Mutating a minibinder against a phage Cro-like repressor

Target, a Cro-like phage repressor from Paucilactobacillus hokkaidonensis: MIKEMINLNAIKRKRIEKMYTVSEMAELLDLRSPDKYFRRESGEYNFQVNELPALSKALGMPIENFFVTDLRKSKNKEVVK

Starting binder, 76 residues: SPTPDDLIDAISAIDAVAARYGAPDDADLQELLARMQGILRRYLASGEPRLAPDDQVELAALIATLDRVAERIEAQ

Folding the sequences together gives this model.
């Protein structure tokens, strides 16, 4: 079973590597406060679909790189979508 | 001894404290962030799998300071 999830850890690591603050990310995503961005990055609240292009631009990551394909061997060999 | 993952986690913890307690401008948190970012910058530039020995020592001290600063902010 292939499942695609937003890789929050990758987003967090890339933001930190680029030396962006939570406050700067909130501004880049046009969010009302730094707390709004933090809740998304922490997993308390989901990134909205319309926020992904800005997130991609801010981090220099193609949108497809936000998704982790969690390839787990179940009863069958890996299944890729 | 602290690892690059510990550094990332420490920077993330600064973000969490600032957000949870509404303290983004706290001077001690800002200083900790700047120091940890300096270590991160050196690490990324080095290409090495580990933090430099001196940076490992500094990071351990910064993490201990973060614990104390977080306790102060939490008690406010």
């Amino acid at each position: 079973m292939i499942k695609e999830m937003i890789n929050l850890n990758a987003i967090k690591r890339k933001r930190i590597e680029k030396m962006y603050t939570v406050s700067e990310m909130a501004e880049l995503l046009d969010l009302r406060s730094p707390d709004k961005y933090f809740r998304r990055e922490s997993g308390e609240y989901n990134f909205q679909v319309n926020e992904l292009p800005a997130l991609s631009k801010a981090l220099g990551m193609p949108i497809e790189n936000f998704f982790v394909t969690d390839l787990r061997k179940s009863k069958n060999k890996e299944v890729v979508k | 001894s602290p690892t690059p993952d510990d550094l990332i986690d420490a920077i993330s913890a600064i973000d969490a404290v600032a957000a949870r307690y509404g303290a983004p401008d706290d001077a001690d948190l800002q200083e900790l962030l700047a120091r940890m970012q300096g270590i991160l910058r050196r690490y990324l530039a080095s290409g090495e799998p580990r933090l430099a020995p001196d940076d490992q020592v500094e990071l351990a001290a910064l993490i201990a300071t973060l614990d104390r600063v977080a306790e102060r902010i939490e008690a406010q």

The target site combines helical residues, including Lys12, Arg13, Arg15, Ile16, Glu17, Val22 and Phe38, with loop residues such as Met19. The binder's first helix runs from target Arg13 past Ile16 to Phe38, while its second lies against Ile16, Glu17 and Met19. All structures and effects on binding described here come from computation, not experiment.

Each mutant is made from, and compared with, the best design so far, called the reference. Mutations always refer to the binder.

1. What does A16Y, in the first helix, do to the starting design? Result: The modelled interaction gets weaker. Tyrosine rests against target Phe38 as alanine does, but binder Asp15 loses touch with that ring. Asp15 also moves away from the like charge of target Glu41, yet any relief is apparently too small to compensate. The bulky tyrosine may disturb its neighbor's fit.

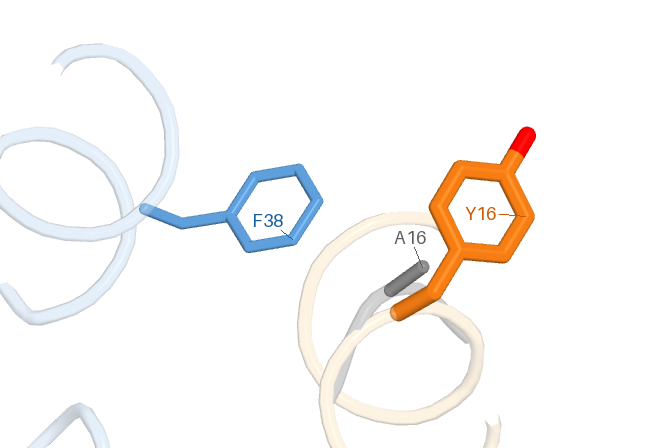
A16Y beside target Phe38, with the old side chain gray, the new one orange and target residues blue. Here and below, any dashes link polar atoms that lie close in one sampled model; the description keeps to bonds found in a majority of the models.

2. How does the first-helix mutant I11E/S12H/A19V fare? Result: It is strongly disfavored by the calculation, which finds no reliable binding mode. In the reference, these positions meet target Ile16, Lys12 and Phe38, respectively. A charged glutamate against hydrophobic Ile16 is a plausible liability, though the three mutations cannot be separated here.

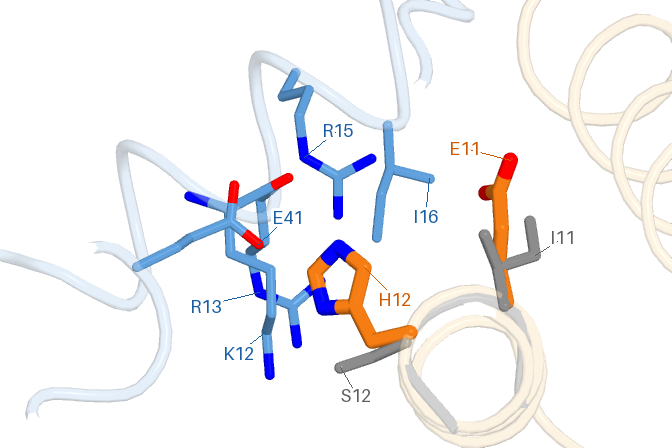
I11E and S12H, overlaid on the reference pose, near target Lys12, Arg15 and Ile16.

3. What happens with Q37R, in the second helix? Result: The mutation is predicted to be very damaging. Binder Gln37 lies against target Met19, and with the longer, charged arginine the complex can no longer be modelled with confidence. The contacts do not reveal why.

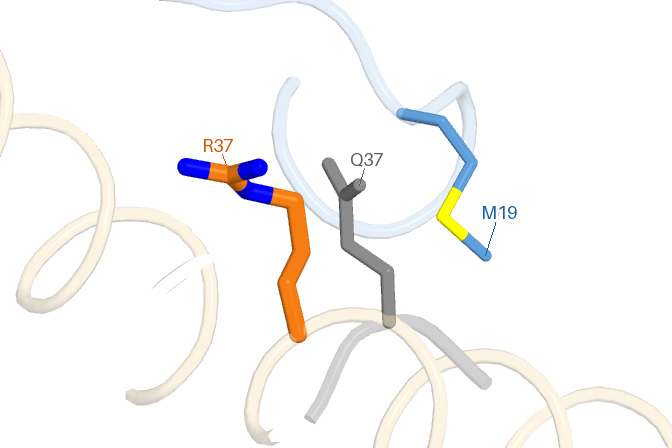
Q37R beside target Met19, superimposed on the reference pose.

4. How does S12D/Q37M compare with the reference? Result: It underperforms badly in silico. Aspartate near target Lys12 and methionine against target Met19 both look like reasonable chemical matches, but no dependable pose emerges. Pairing side chains by type is evidently no guarantee, and either mutation could be responsible.

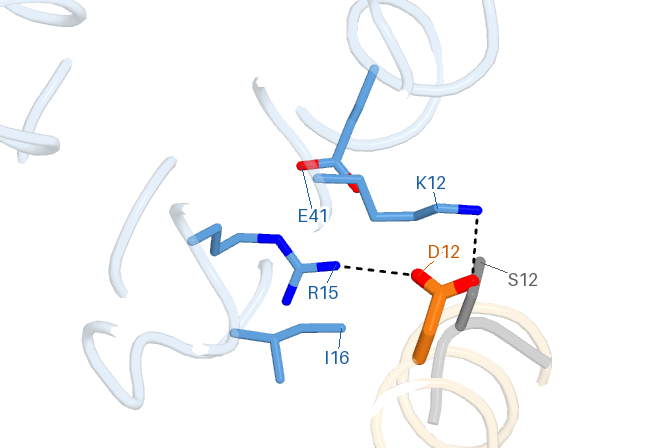
S12D among target Lys12, Arg15, Ile16 and Glu41.

5. What is the effect of D9W/R41F/L44N, spanning two helices? Result: The modelled interaction gets much weaker, and the binder's placement becomes uncertain. In the reference, binder Asp9 has no consistent partner, Arg41 grazes target Met19, and Leu44 leans on target Glu17. Removing two charges and shortening the leucine to a polar asparagine might unsettle the helices as well as the interface.

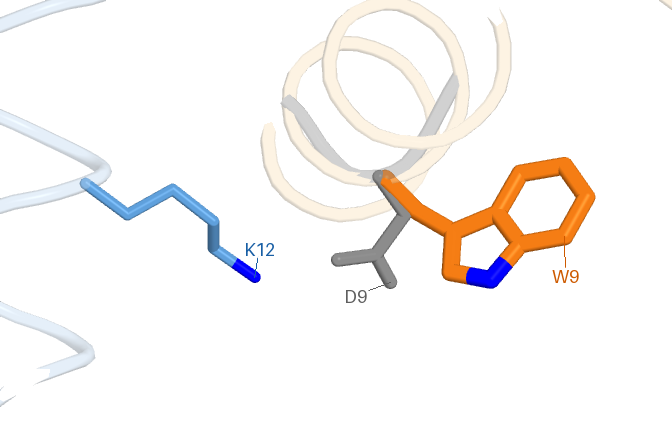
D9W near target Lys12, overlaid on the reference pose.

6. How does the second-helix pair L40D/L44I perform? Result: The calculation heavily disfavors it and settles on no clear complex. Binder Leu40 covers target Ile16 and Met19, so aspartate would press a charge onto a hydrophobic patch. That is the likelier cost, although the branched isoleucine may also fit differently against target Glu17.

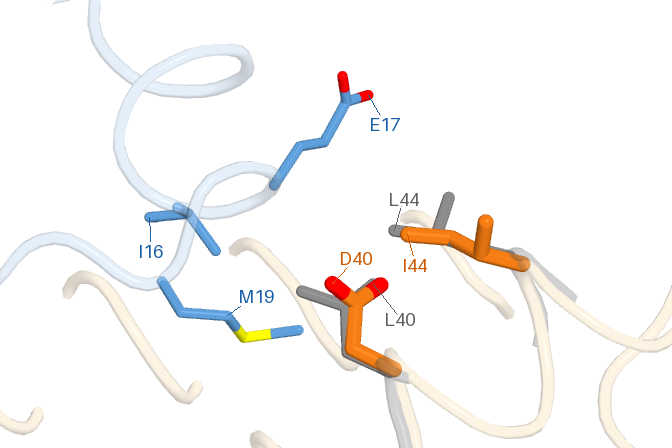
L40D and L44I, placed on the reference pose, with target Ile16, Glu17 and Met19.

7. What follows from I11V/A19E/R41K? Result: A large loss in predicted binding follows, with no trustworthy pose. Valine shortens the side chain touching target Ile16, and lysine retains the charge near target Met19. Glutamate brings an acid to target Phe38, close to the target's own Asp35, where repulsion is possible but not isolated.

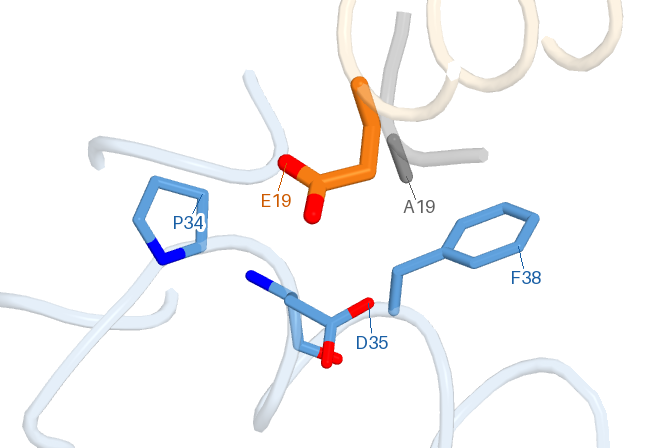
A19E near target Pro34, Asp35 and Phe38.

8. What does A19V do on its own? Result: It is predicted to be advantageous. Binder Ala19 touches only target Phe38, whereas valine also reaches target Asp35, probably filling spare room with its added methyl groups. This suggests that the loss in mutant 2 involves I11E, S12H or both. A19V is carried forward into the new reference.

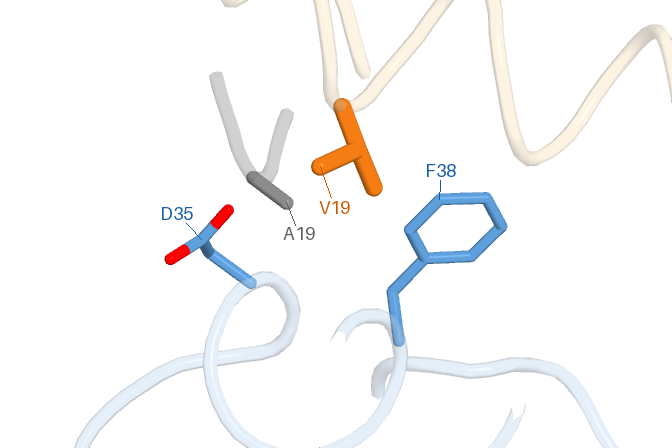
A19V with target Asp35 and Phe38.

9. How does V19T/Q37A affect this reference? Result: The mutant falls far behind in silico and has no well-defined pose. Threonine resembles valine in shape but offers a polar hydroxyl where valine meets target Asp35 and Phe38. Alanine removes most of the side chain touching target Met19. Either could reduce useful packing.

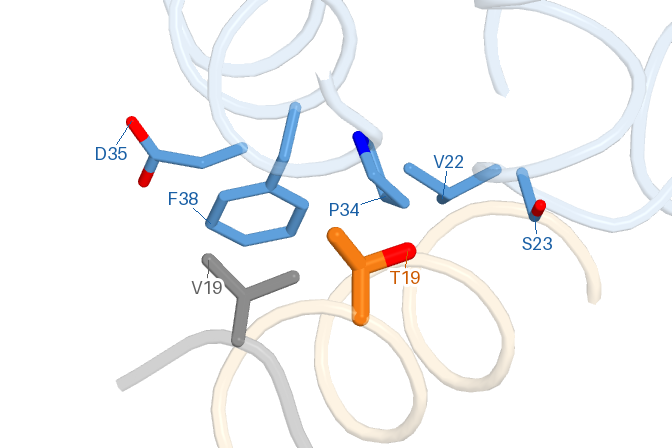
V19T, overlaid on the reference pose, near target Val22, Pro34, Asp35 and Phe38.

10. What comes of A16S/V19I/R41Q? Result: The combination is predicted to be tolerated, with essentially no change. Serine keeps the contact with target Phe38, isoleucine adds target Val22 and Pro34 to valine's partners, and glutamine sits more fully against target Met19 than arginine does. More contact need not mean a better design, and gains and losses may cancel. The reference is kept.

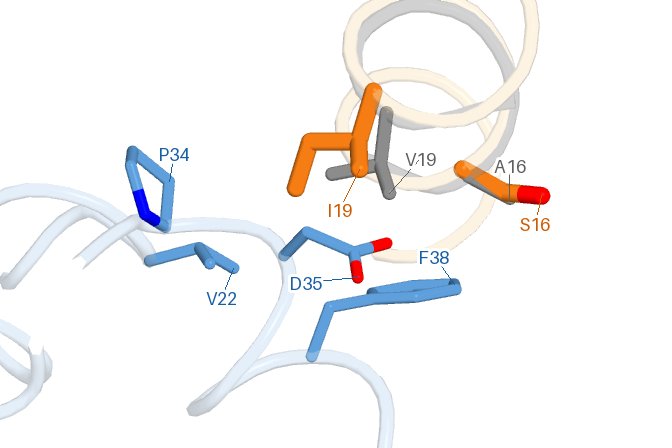
V19I and A16S beside target Val22, Pro34, Asp35 and Phe38.

11. How does the calculation treat D15P/R41G/L44I? Result: It strongly disfavors the mutant, leaving its position on the target unresolved. Binder Asp15 forms a salt bridge with target Arg15 and touches target Val22 and Phe38. Proline removes that charge, and both proline and glycine tend to destabilize helices. Any part played by isoleucine near target Glu17 is obscured.

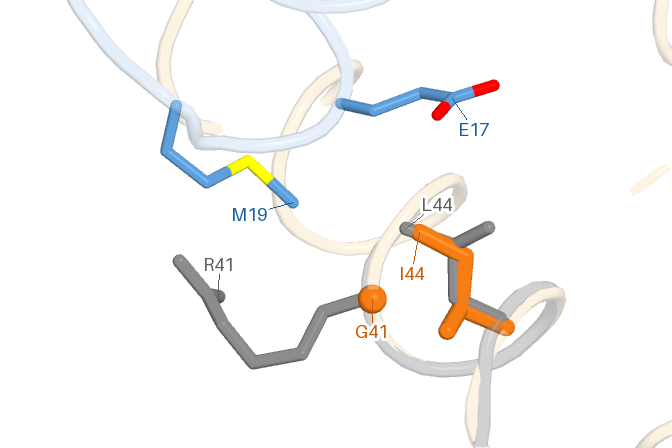
L44I and R41G, superimposed on the reference pose, near target Glu17 and Met19.

12. What does Q37R do with binder Val19 present? Result: The modelled interaction gets far weaker, as in mutant 3. Exchanging the glutamine at target Met19 again leaves no credible pose, so Val19 alone is not enough to accommodate the arginine.

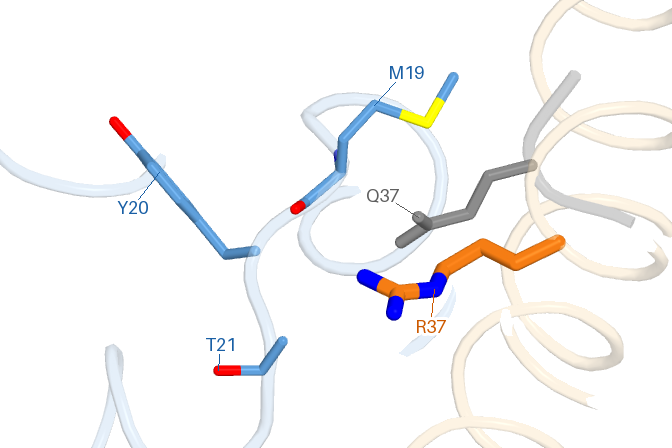
Q37R, laid over the reference pose, beside target Met19, Tyr20 and Thr21.

13. How does V19G/L44H fare? Result: It is predicted to be severely damaging, and the docking is unreliable. Glycine strips away the side chain that meets target Asp35 and Phe38 and makes the helix more flexible. Histidine replaces the leucine against target Glu17 with a polar ring. Lost packing at either end of the site could explain the drop.

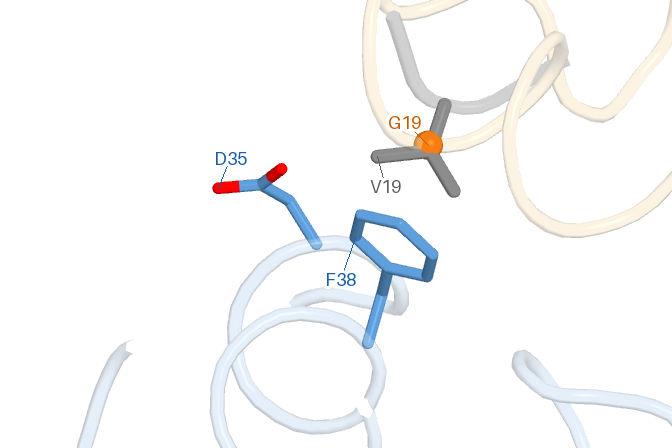
V19G near target Asp35 and Phe38.

14. What is the outcome for Q37F/R41Q? Result: This mutant underperforms in silico by a wide margin. It does retain a pose, with phenylalanine taking over the contact with target Met19 and the new glutamine lying against the same residue. R41Q also appears in the tolerated mutant 10, which casts suspicion on Phe37, but the contacts do not explain the loss.

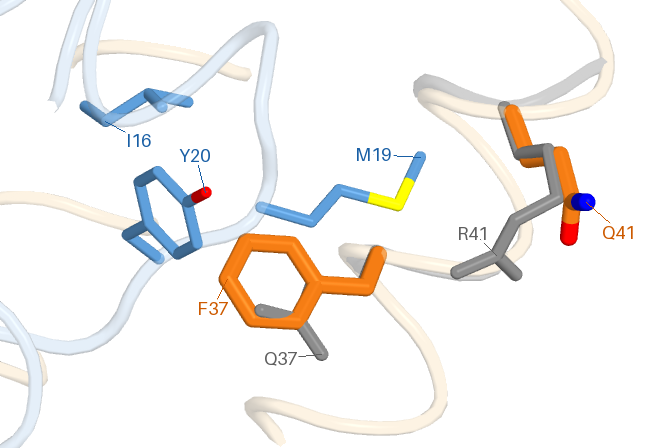
Q37F and R41Q with target Ile16, Met19 and Tyr20.

15. What happens with D15L/Q37M/L40W? Result: Predicted binding drops sharply, and no convincing arrangement is found. Leucine at binder position 15 cannot form the salt bridge with target Arg15. Methionine replaces the glutamine at target Met19, and tryptophan may crowd the space binder Leu40 occupies over target Ile16 and Met19. Their separate effects are unknown.

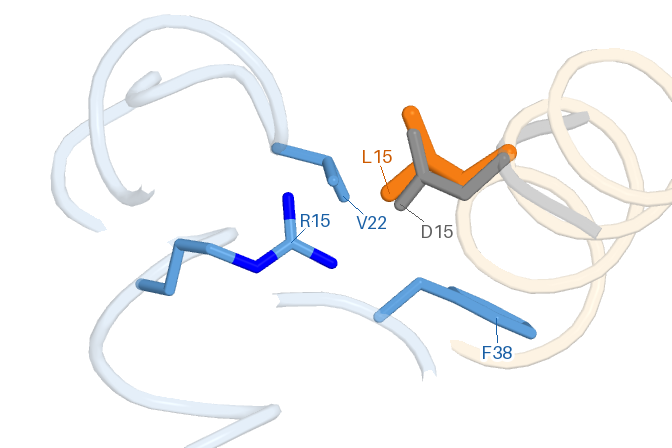
D15L, overlaid on the reference pose, near target Arg15, Val22 and Phe38.

16. How much does the single mutation R41V matter? Result: It is strongly disfavored by the calculation, with the pose left in doubt. Binder Arg41 only brushes target Met19, so direct contact hardly accounts for this. Valine's short, branched side chain is less suited to a helix than arginine or the glutamine of mutant 10, which may be part of the reason.

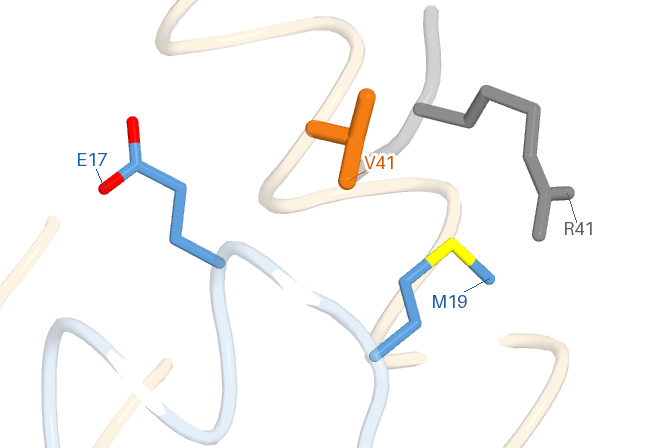
R41V beside target Glu17 and Met19.

17. How does I8F/S12W, in the first helix, perform? Result: The modelled interaction gets stronger. In the reference, binder Ile8 touches target Ile16, and phenylalanine extends this to target Arg13 and Glu17. Binder Ser12 only skims target Lys12 and Ile16, whereas tryptophan lies against both, reaches target Phe38 and Ser42, and hydrogen-bonds to target Glu41. Binder Arg41 also settles onto target Met19.

The rings probably cover surface that the smaller residues leave open, including the hydrocarbon stems of charged side chains. Neither mutation is tested alone, and both join Val19 in the reference.

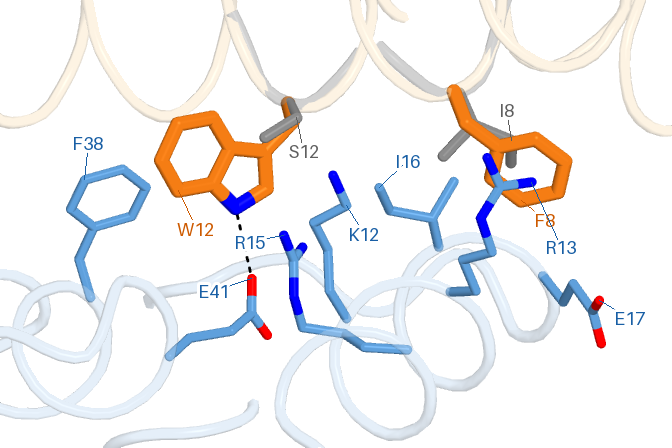
S12W and I8F among target Lys12, Arg13, Ile16, Glu17, Phe38 and Glu41.

18. What does W12R/A16L/L40K do to this reference? Result: The mutant is predicted to be highly damaging and lacks a reliable pose. Arginine gives up the tryptophan's broad ring and brings positive charge near target Lys12 and Arg15. Leucine adds bulk at target Phe38, and lysine puts a charge over target Ile16 and Met19. Any of these could contribute.

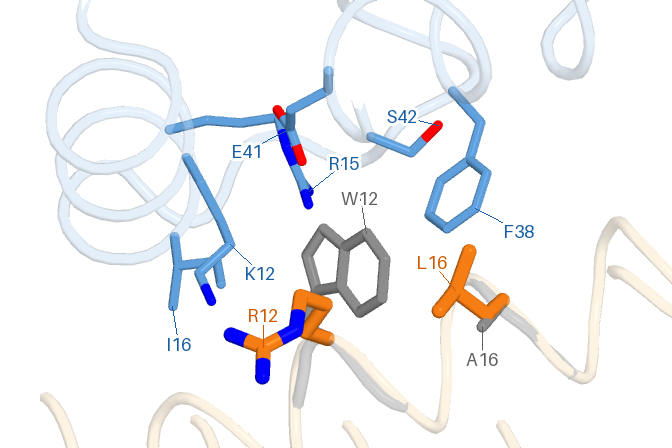
W12R and A16L, superimposed on the reference pose, near target Lys12, Arg15, Ile16, Phe38 and Glu41.

19. How does A16E/Q37R/D67E, spread over three helices, compare? Result: It outperforms the reference in silico. Binder Arg37 keeps glutamine's contact with the target's Met19 and adds a hydrogen bond to its backbone. Binder Glu16 rests on target Phe38 as alanine does, while position 67 makes no steady target contact before or after. Binder Val19 gains target Val22, and binder Arg20 meets Phe38 as binder Asp15 leaves it.

Q37R is very damaging in the models of mutants 3 and 12, so its effect appears to depend on context, perhaps on Phe8 and Trp12 steadying the pose or on its companion mutations. None of the three earns individual credit, and all are kept.

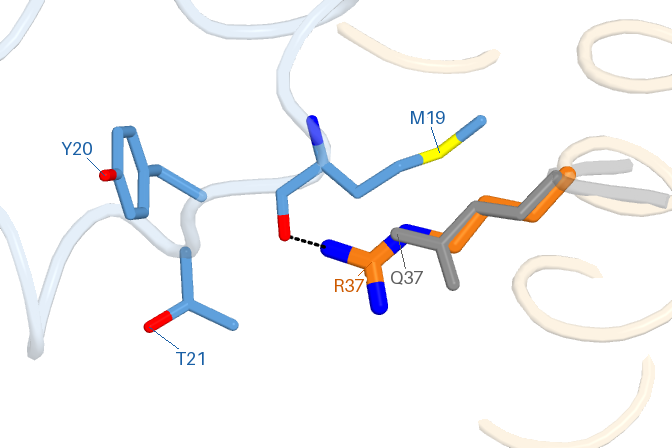
Q37R beside target Met19, Tyr20 and Thr21.

Mutant 19 is the best design overall, carrying I8F/S12W/A16E/A19V/Q37R/D67E. It has a confidently modelled interface and far outperforms the starting binder in silico.

Final sequence: SPTPDDLFDAIWAIDEVAVRYGAPDDADLQELLARMRGILRRYLASGEPRLAPDDQVELAALIATLERVAERIEAQ

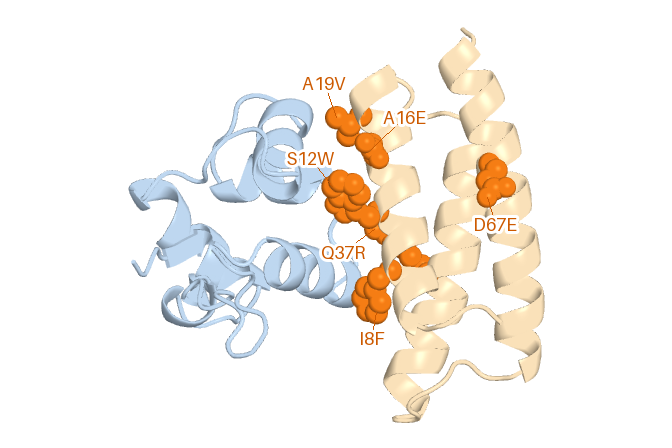
The whole final complex, with the target pale blue, the binder pale orange and side chains that differ from the start as orange spheres.

The predictions favor a binder that covers the target's Ile16, Met19 and Phe38. On the first helix, that means the aromatic pair Phe8 and Trp12, with the tryptophan also hydrogen-bonding to target Glu41, and hydrophobic Ile11 against target Ile16. Position 19 suits a branched hydrophobic residue: valine improves on alanine, and isoleucine is tolerated in combination. Position 16 accommodates alanine, or serine or glutamate in the combinations tried, while tyrosine is disfavored.

Complementary charges surround this core in the final model. Binder Asp5, Asp9 and Asp15 pair with target Arg13, Lys12 and Arg15, respectively, and binder Arg20 pairs with target Glu44. On the second helix, the favored designs keep Leu40 over target Ile16 and Met19, Leu44 against target Glu17, and long polar side chains at 37 and 41 beside target Met19. Arginine at 37 is favored only in the final combination.

The calculations argue against valine at 41 and, less directly because other mutations accompany them, against charges at 11 or 40, removal of Asp15, replacement of Leu44, and glycine or proline within the binding helices.